Student: How does this 64-residue minibinder sit on its target, a DUF192 domain-containing protein from Idiomarina tyrosinivorans?

Target: MQGAQTLWPRATLMKQFSQRLIGLIGRQHLHADEAYWFPYCRAIHTFGMQQPLDLIAVDKGMQIVAVERFVLPNRSCRFRGAYGVIETLAGCYWPLEHWIGRVLTIEQGGSDESNSCRIDLCER

Starting design: DELEEYVSILMIIFDKMLKNNGKEISAEEYIEFVKDQFFPHNDEFFKELIKKLKKEIIKKLKKQ

Folding the sequences together gives this model.
């Protein structure tokens, strides 16, 4: 499986209900190579946010099904067919819209930190 | 308890959505949004969360 490309090397798995509920509320100065993976999610809001986000929705097979760019604070989005959403700082470098249909993988880190992960774009 | 804390946070978000830019969200619409936000797990915790959230929304709307 050569050629997998790391999109976000410093991602956080938002697994616990409290993490998912609080999300990124109140956070400031998000870094461009951070991402937050919300499994079992197909709707998000940005109330309480300080910065705009790029949102990437994936289906049950981890295929990218939707991309929303520069989602401002005080908004909400719903993603039909989604089984998870990735949130990252707006202005993501990757040409995500061209990758709708491509498959992502979530690789948990080898550390004792249960929430650390890496998000890769799978080869076709 | 945890459940009460989570309902309180969800009520804060409901209040923000209710007041945002004159766009109103109904109680039913918000409940459906929460179900999509946490994509339904058919466990007892989530069922009780939704039940309590509905009660708190009704209480809030009666105080208009």

Tutor: Binder helix 1 lies across target F17, L21, H45 and F47. Helix 2 and the following loop run along target residues 40 to 45, while helix 3 touches target F17. All structures and binding effects here are computed, not measured.

Student: Binder E32's backbone hydrogen-bonds to target R78. Binder F39 rests against target Y40, C41, R42 and Y83, pairing backbones with Y40. Does E32Y with F39T undermine that fit?

Tutor: Yes, severely, the prediction says. No reliable pose emerges. Threonine may be too small for that patch, but either edit could be responsible.

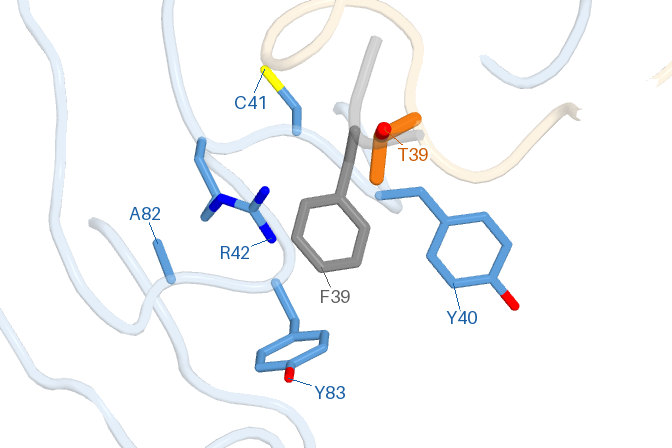
F39T near target Y40, C41, R42 and Y83, with the old side chain gray, the new orange and the target blue. These views use one predicted model apiece and draw its polar contacts as dashes; a bond that most other predictions lack is treated as absent in the text.

Student: Binder K16 leans on target F47, and binder H41 has no steady partner. Is the K16H, H41I mutant a worse binder?

Tutor: Yes, it is predicted to be worse. H16 adds a hydrogen bond to target N74, and I41 grazes target F17 and R20. Binder M17 and N20 both lose target F47, which may outweigh the gain.

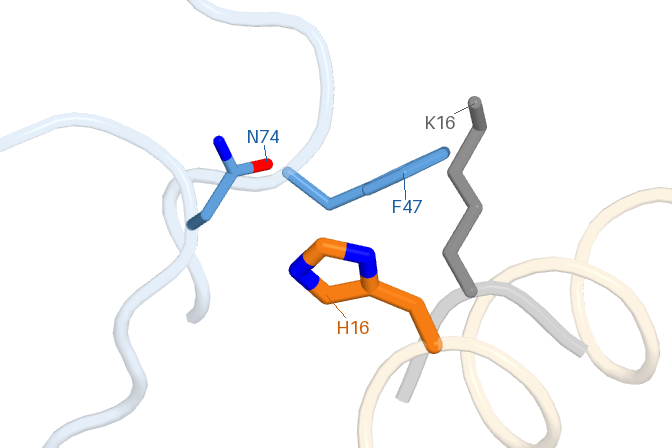
K16H beside target F47 and N74.

Student: Binder P40, in the loop, makes no lasting contact. Is P40D likely to strengthen binding?

Tutor: Yes, likely. D40 forms a salt bridge with target R20 and lies against target Y40, while binder H41 gains target F17. Pairing an unused position with an opposite charge probably helps. This mutant becomes the incumbent, the best design so far and the base for further edits.

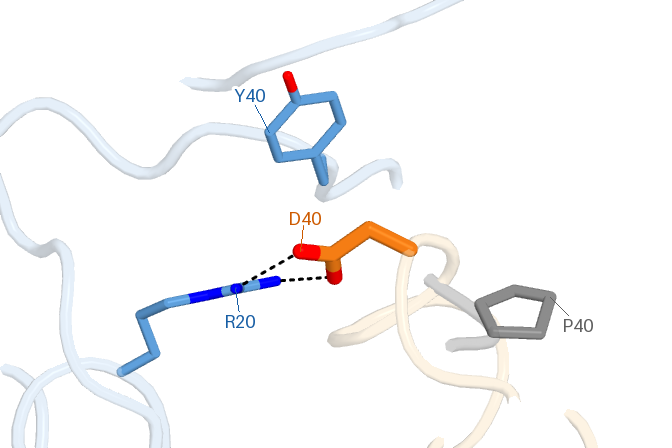
P40D near target R20 and Y40, with the old binder overlaid on the new pose.

Student: Binder D36 pairs backbones with target R42 and forms salt bridges with target R42 and R78. Does D36N undermine the incumbent?

Tutor: No, it is predicted to keep pace, so D36 stays. N36 loses the salt bridges but keeps the backbone bond and adds another to target A43. The charge seems dispensable.

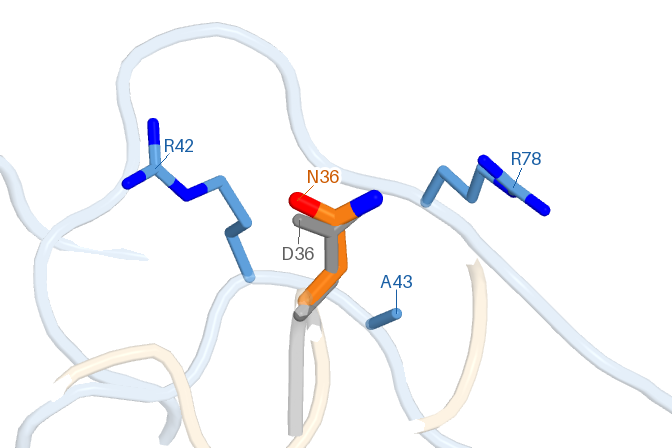
D36N beside target R42, A43 and R78.

Student: Binder K16 touches target F47, while binder Q37 touches target A43 and hydrogen-bonds through its backbone to target R20. Is K16I with Q37K worse?

Tutor: Yes, far worse in the model. I16 retains target F47, and K37 reaches target L21 and R20's backbone. However, binder M17 loses target H45 and binder F39 loses its backbone bond, suggesting disturbance at both ends.

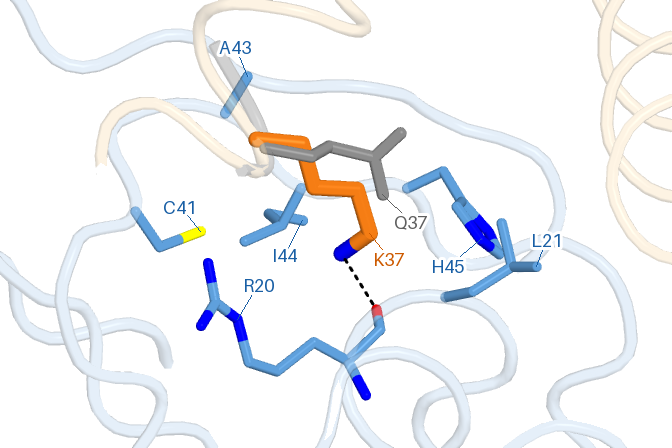
Q37K among target R20, L21, A43 and H45.

Student: In the loop, binder F38 nestles against target F17, R20 and L21, and binder F39 covers the patch around target Y83. Are F38Y and F39R together likely to strengthen binding?

Tutor: No, they probably weaken it greatly. Y38 keeps its partners and bonds to target L21's backbone. R39 loses target C41 and Y83 and approaches the positive target R42. Repulsion is plausible, though neither edit is isolated.

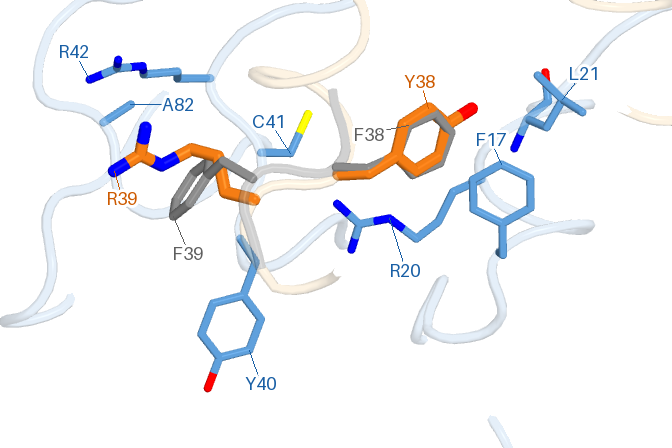
F38Y and F39R near target F17, R20, L21, Y40 and R42.

Student: Binder I13, on helix 1, presses against target H45. Does I13K undermine the interface?

Tutor: Yes, the predicted loss is large. K13 leaves target H45 and hydrogen-bonds to target L21's backbone. That bond probably cannot repay lost packing and a charge in nonpolar surroundings.

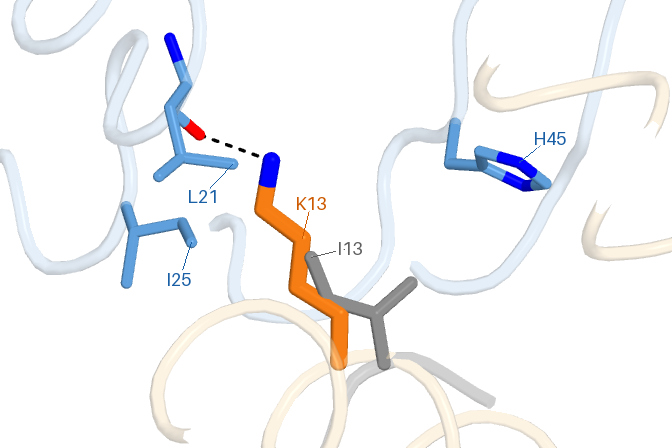
I13K near target L21, I25 and H45.

Student: Binder M17 spans target H45 and F47, and binder F38 sits by target F17, R20 and L21. Is the M17Y, F38E mutant worse?

Tutor: Yes, it is computed to be much worse, without a dependable pose. Glutamate may suit that greasy patch poorly, or tyrosine may crowd its site.

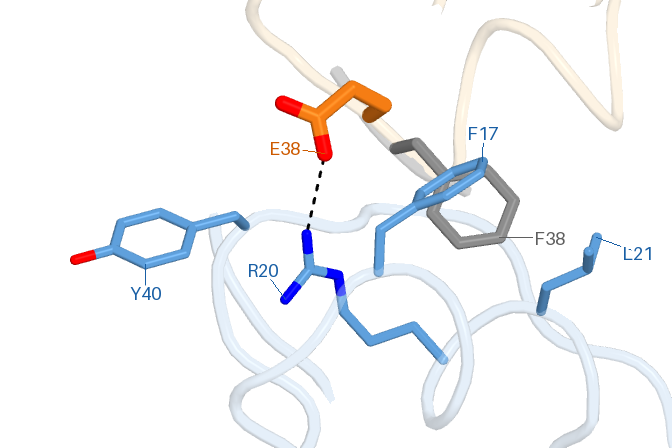
F38E near target F17, R20 and L21.

Student: Back to binder D36, with its backbone bond and salt bridges. Is D36V likely to strengthen binding?

Tutor: No, it probably weakens it sharply, and the pose becomes uncertain. Since asparagine is tolerated, lost charge is an unlikely cause. Valine's branching close to the backbone may disfavor the local shape.

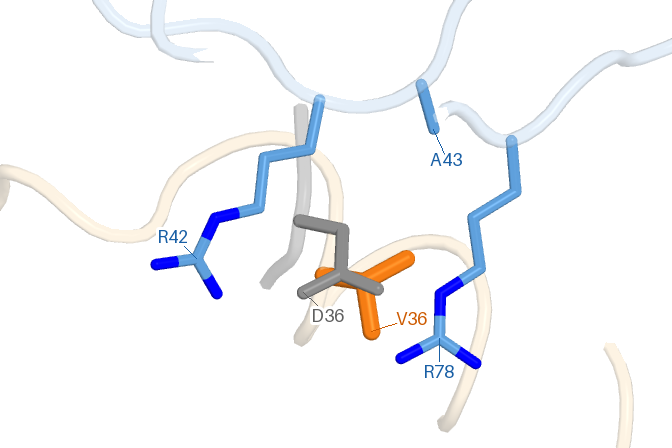
D36V near target R42, A43 and R78.

Student: Binder Q37 contacts target A43 and R20. Does shortening it with Q37N undermine anything?

Tutor: Yes, predicted binding falls steeply. N37 keeps its bond to target R20, touches target L24 and bonds to target A43's backbone. But binder N20 and F39 lose hydrogen bonds, and binder F33 loses target S76. The shorter amide may pull the binder out of position.

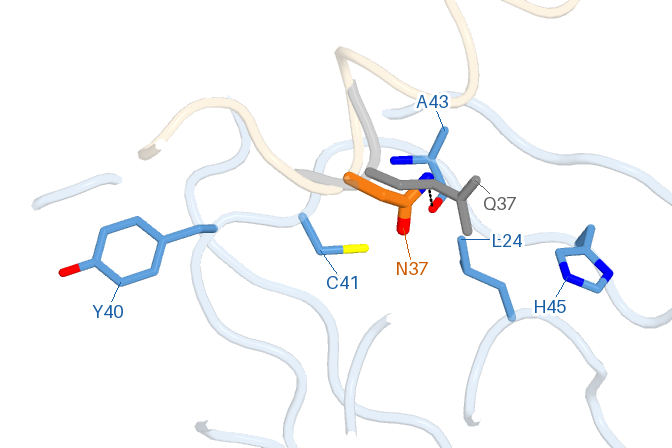
Q37N near target L24, A43 and H45.

Student: Binder D36 and F39 pair backbones with target R42 and Y40, respectively. Is D36L with F39Q worse?

Tutor: Yes, worse by prediction. Both pairings survive, but L36 cannot form salt bridges, and Q39 gives up target C41 and Y83 while adding a bond to Y40. Lost packing may matter, although the edits cannot be separated.

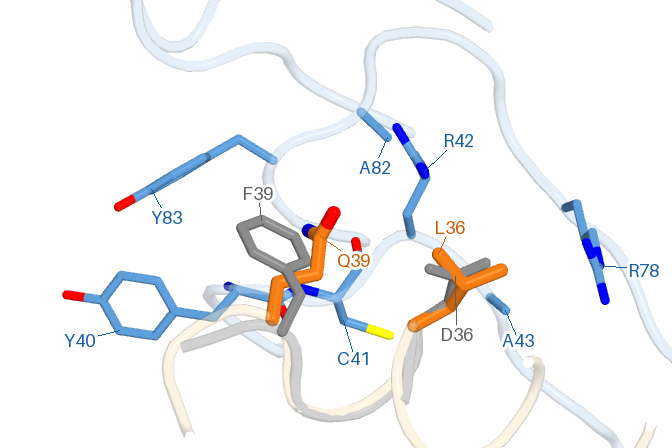
D36L and F39Q near target Y40, R42, R78 and Y83.

Student: Binder F39's ring meets target Y40, C41, R42 and Y83. Is F39Y likely to strengthen binding?

Tutor: No, it is probably neutral, and the incumbent stands. Y39 keeps those contacts and adds hydrogen bonds to the backbone of target A82 and Y83. These may merely replace bonds to water.

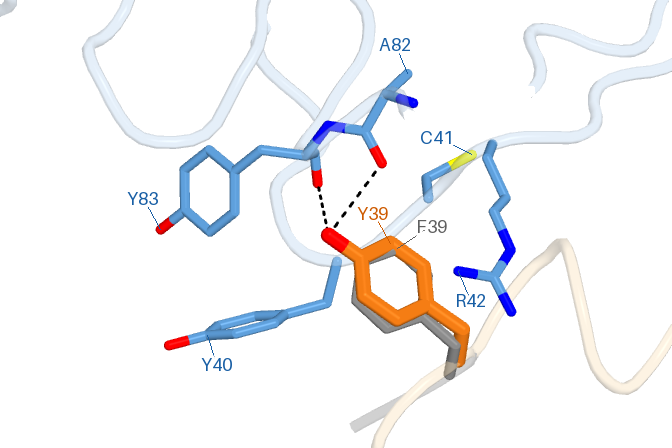
F39Y beside target Y40, R42, A82 and Y83.

Student: Binder N20 touches target F47 and bonds to target N74's backbone, while binder F39 occupies the Y83 patch. Does N20F with F39L undermine the incumbent?

Tutor: No, it builds on it in the prediction and takes its place. F20 trades the hydrogen bond for packing against target F47 and N74, and L39 preserves all of F39's contacts. Better nonpolar fit is plausible, but neither edit earns sole credit.

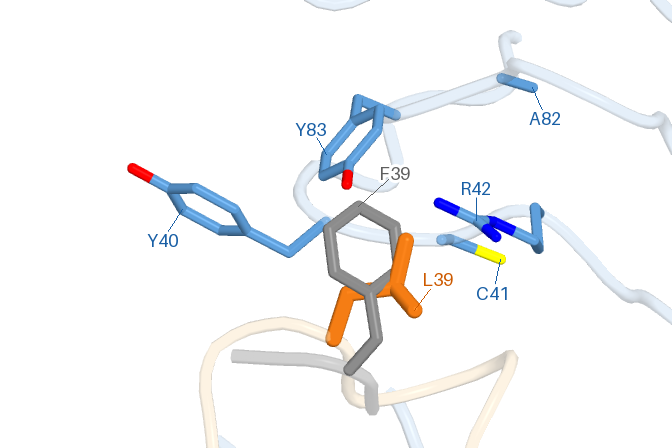
F39L against target Y40, C41, R42 and Y83.

Student: Binder I9 rests on target L21, and binder E32 now only brushes target R78. Is I9N with E32F worse?

Tutor: Yes, it is expected to bind less well. Both keep their partners, while binder M17 loses target H45. Polar asparagine may suit leucine poorly, but the contacts leave the cause unclear.

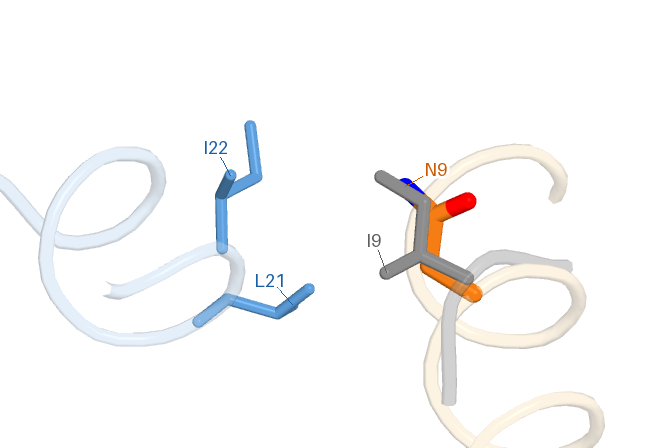
I9N beside target L21 and I22.

Student: Binder Q37 touches target A43, and binder H41 touches target F17. Are Q37L and H41F likely to strengthen binding?

Tutor: No, they probably weaken it. L37 adds target I44, F41 adds target R20, and binder I13 gains target F47. Yet binder M17 and F33 both lose target H45, possibly the costlier change.

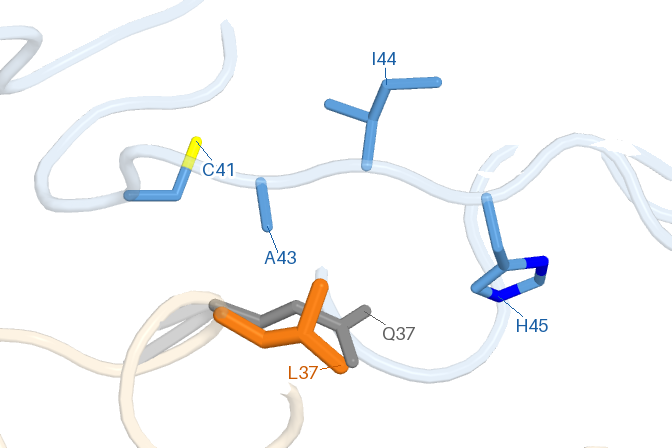
Q37L near target A43, I44 and H45.

Student: Binder L39 fills the Y83 patch and pairs backbones with target Y40, while binder D40 forms its salt bridge with target R20. Does L39F with D40G undermine this?

Tutor: Yes, according to the model. F39 keeps the packing without the backbone bond, and G40 only skims target Y40. Losing the salt bridge probably contributes, consistent with the earlier gain from P40D.

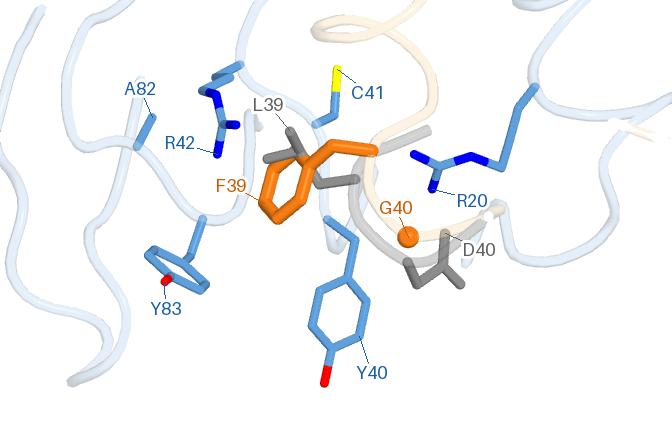
L39F and D40G near target R20, Y40, R42 and Y83.

Student: Which design comes out best?

Tutor: The one carrying N20F, F39L and P40D. It has a confidently modelled interface and is predicted to bind far better than the start.

Final design: DELEEYVSILMIIFDKMLKFNGKEISAEEYIEFVKDQFLDHNDEFFKELIKKLKKEIIKKLKKQ

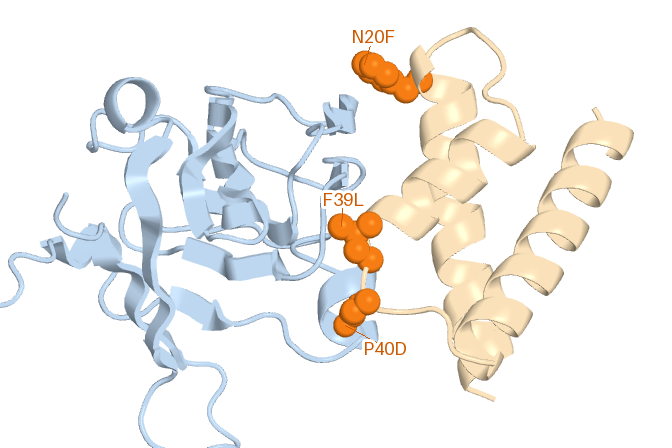
The final complex, with the target pale blue, the binder pale orange and the changed side chains as orange spheres.

Student: So what does this target want?

Tutor: The predictions favor nonpolar coverage of two areas. Binder Y6, I9, L10 and F38 cover the helix bearing target F17 and L21, while binder I13, M17, F20 and F33 cover target H45, F47 and their neighbors. Along the loop, they favor aspartate or asparagine at binder 36 and leucine or an aromatic at 39, both pairing backbones with the target. Glutamine is preferred at 37, and aspartate at 40 to meet target R20.

They disfavor lysine at binder 13, valine at 36 and asparagine at 37. Charge at 38 and small polar or positive residues at 39 also look risky, though that evidence comes from paired edits. An extra hydrogen bond seldom seems worth disturbing existing packing.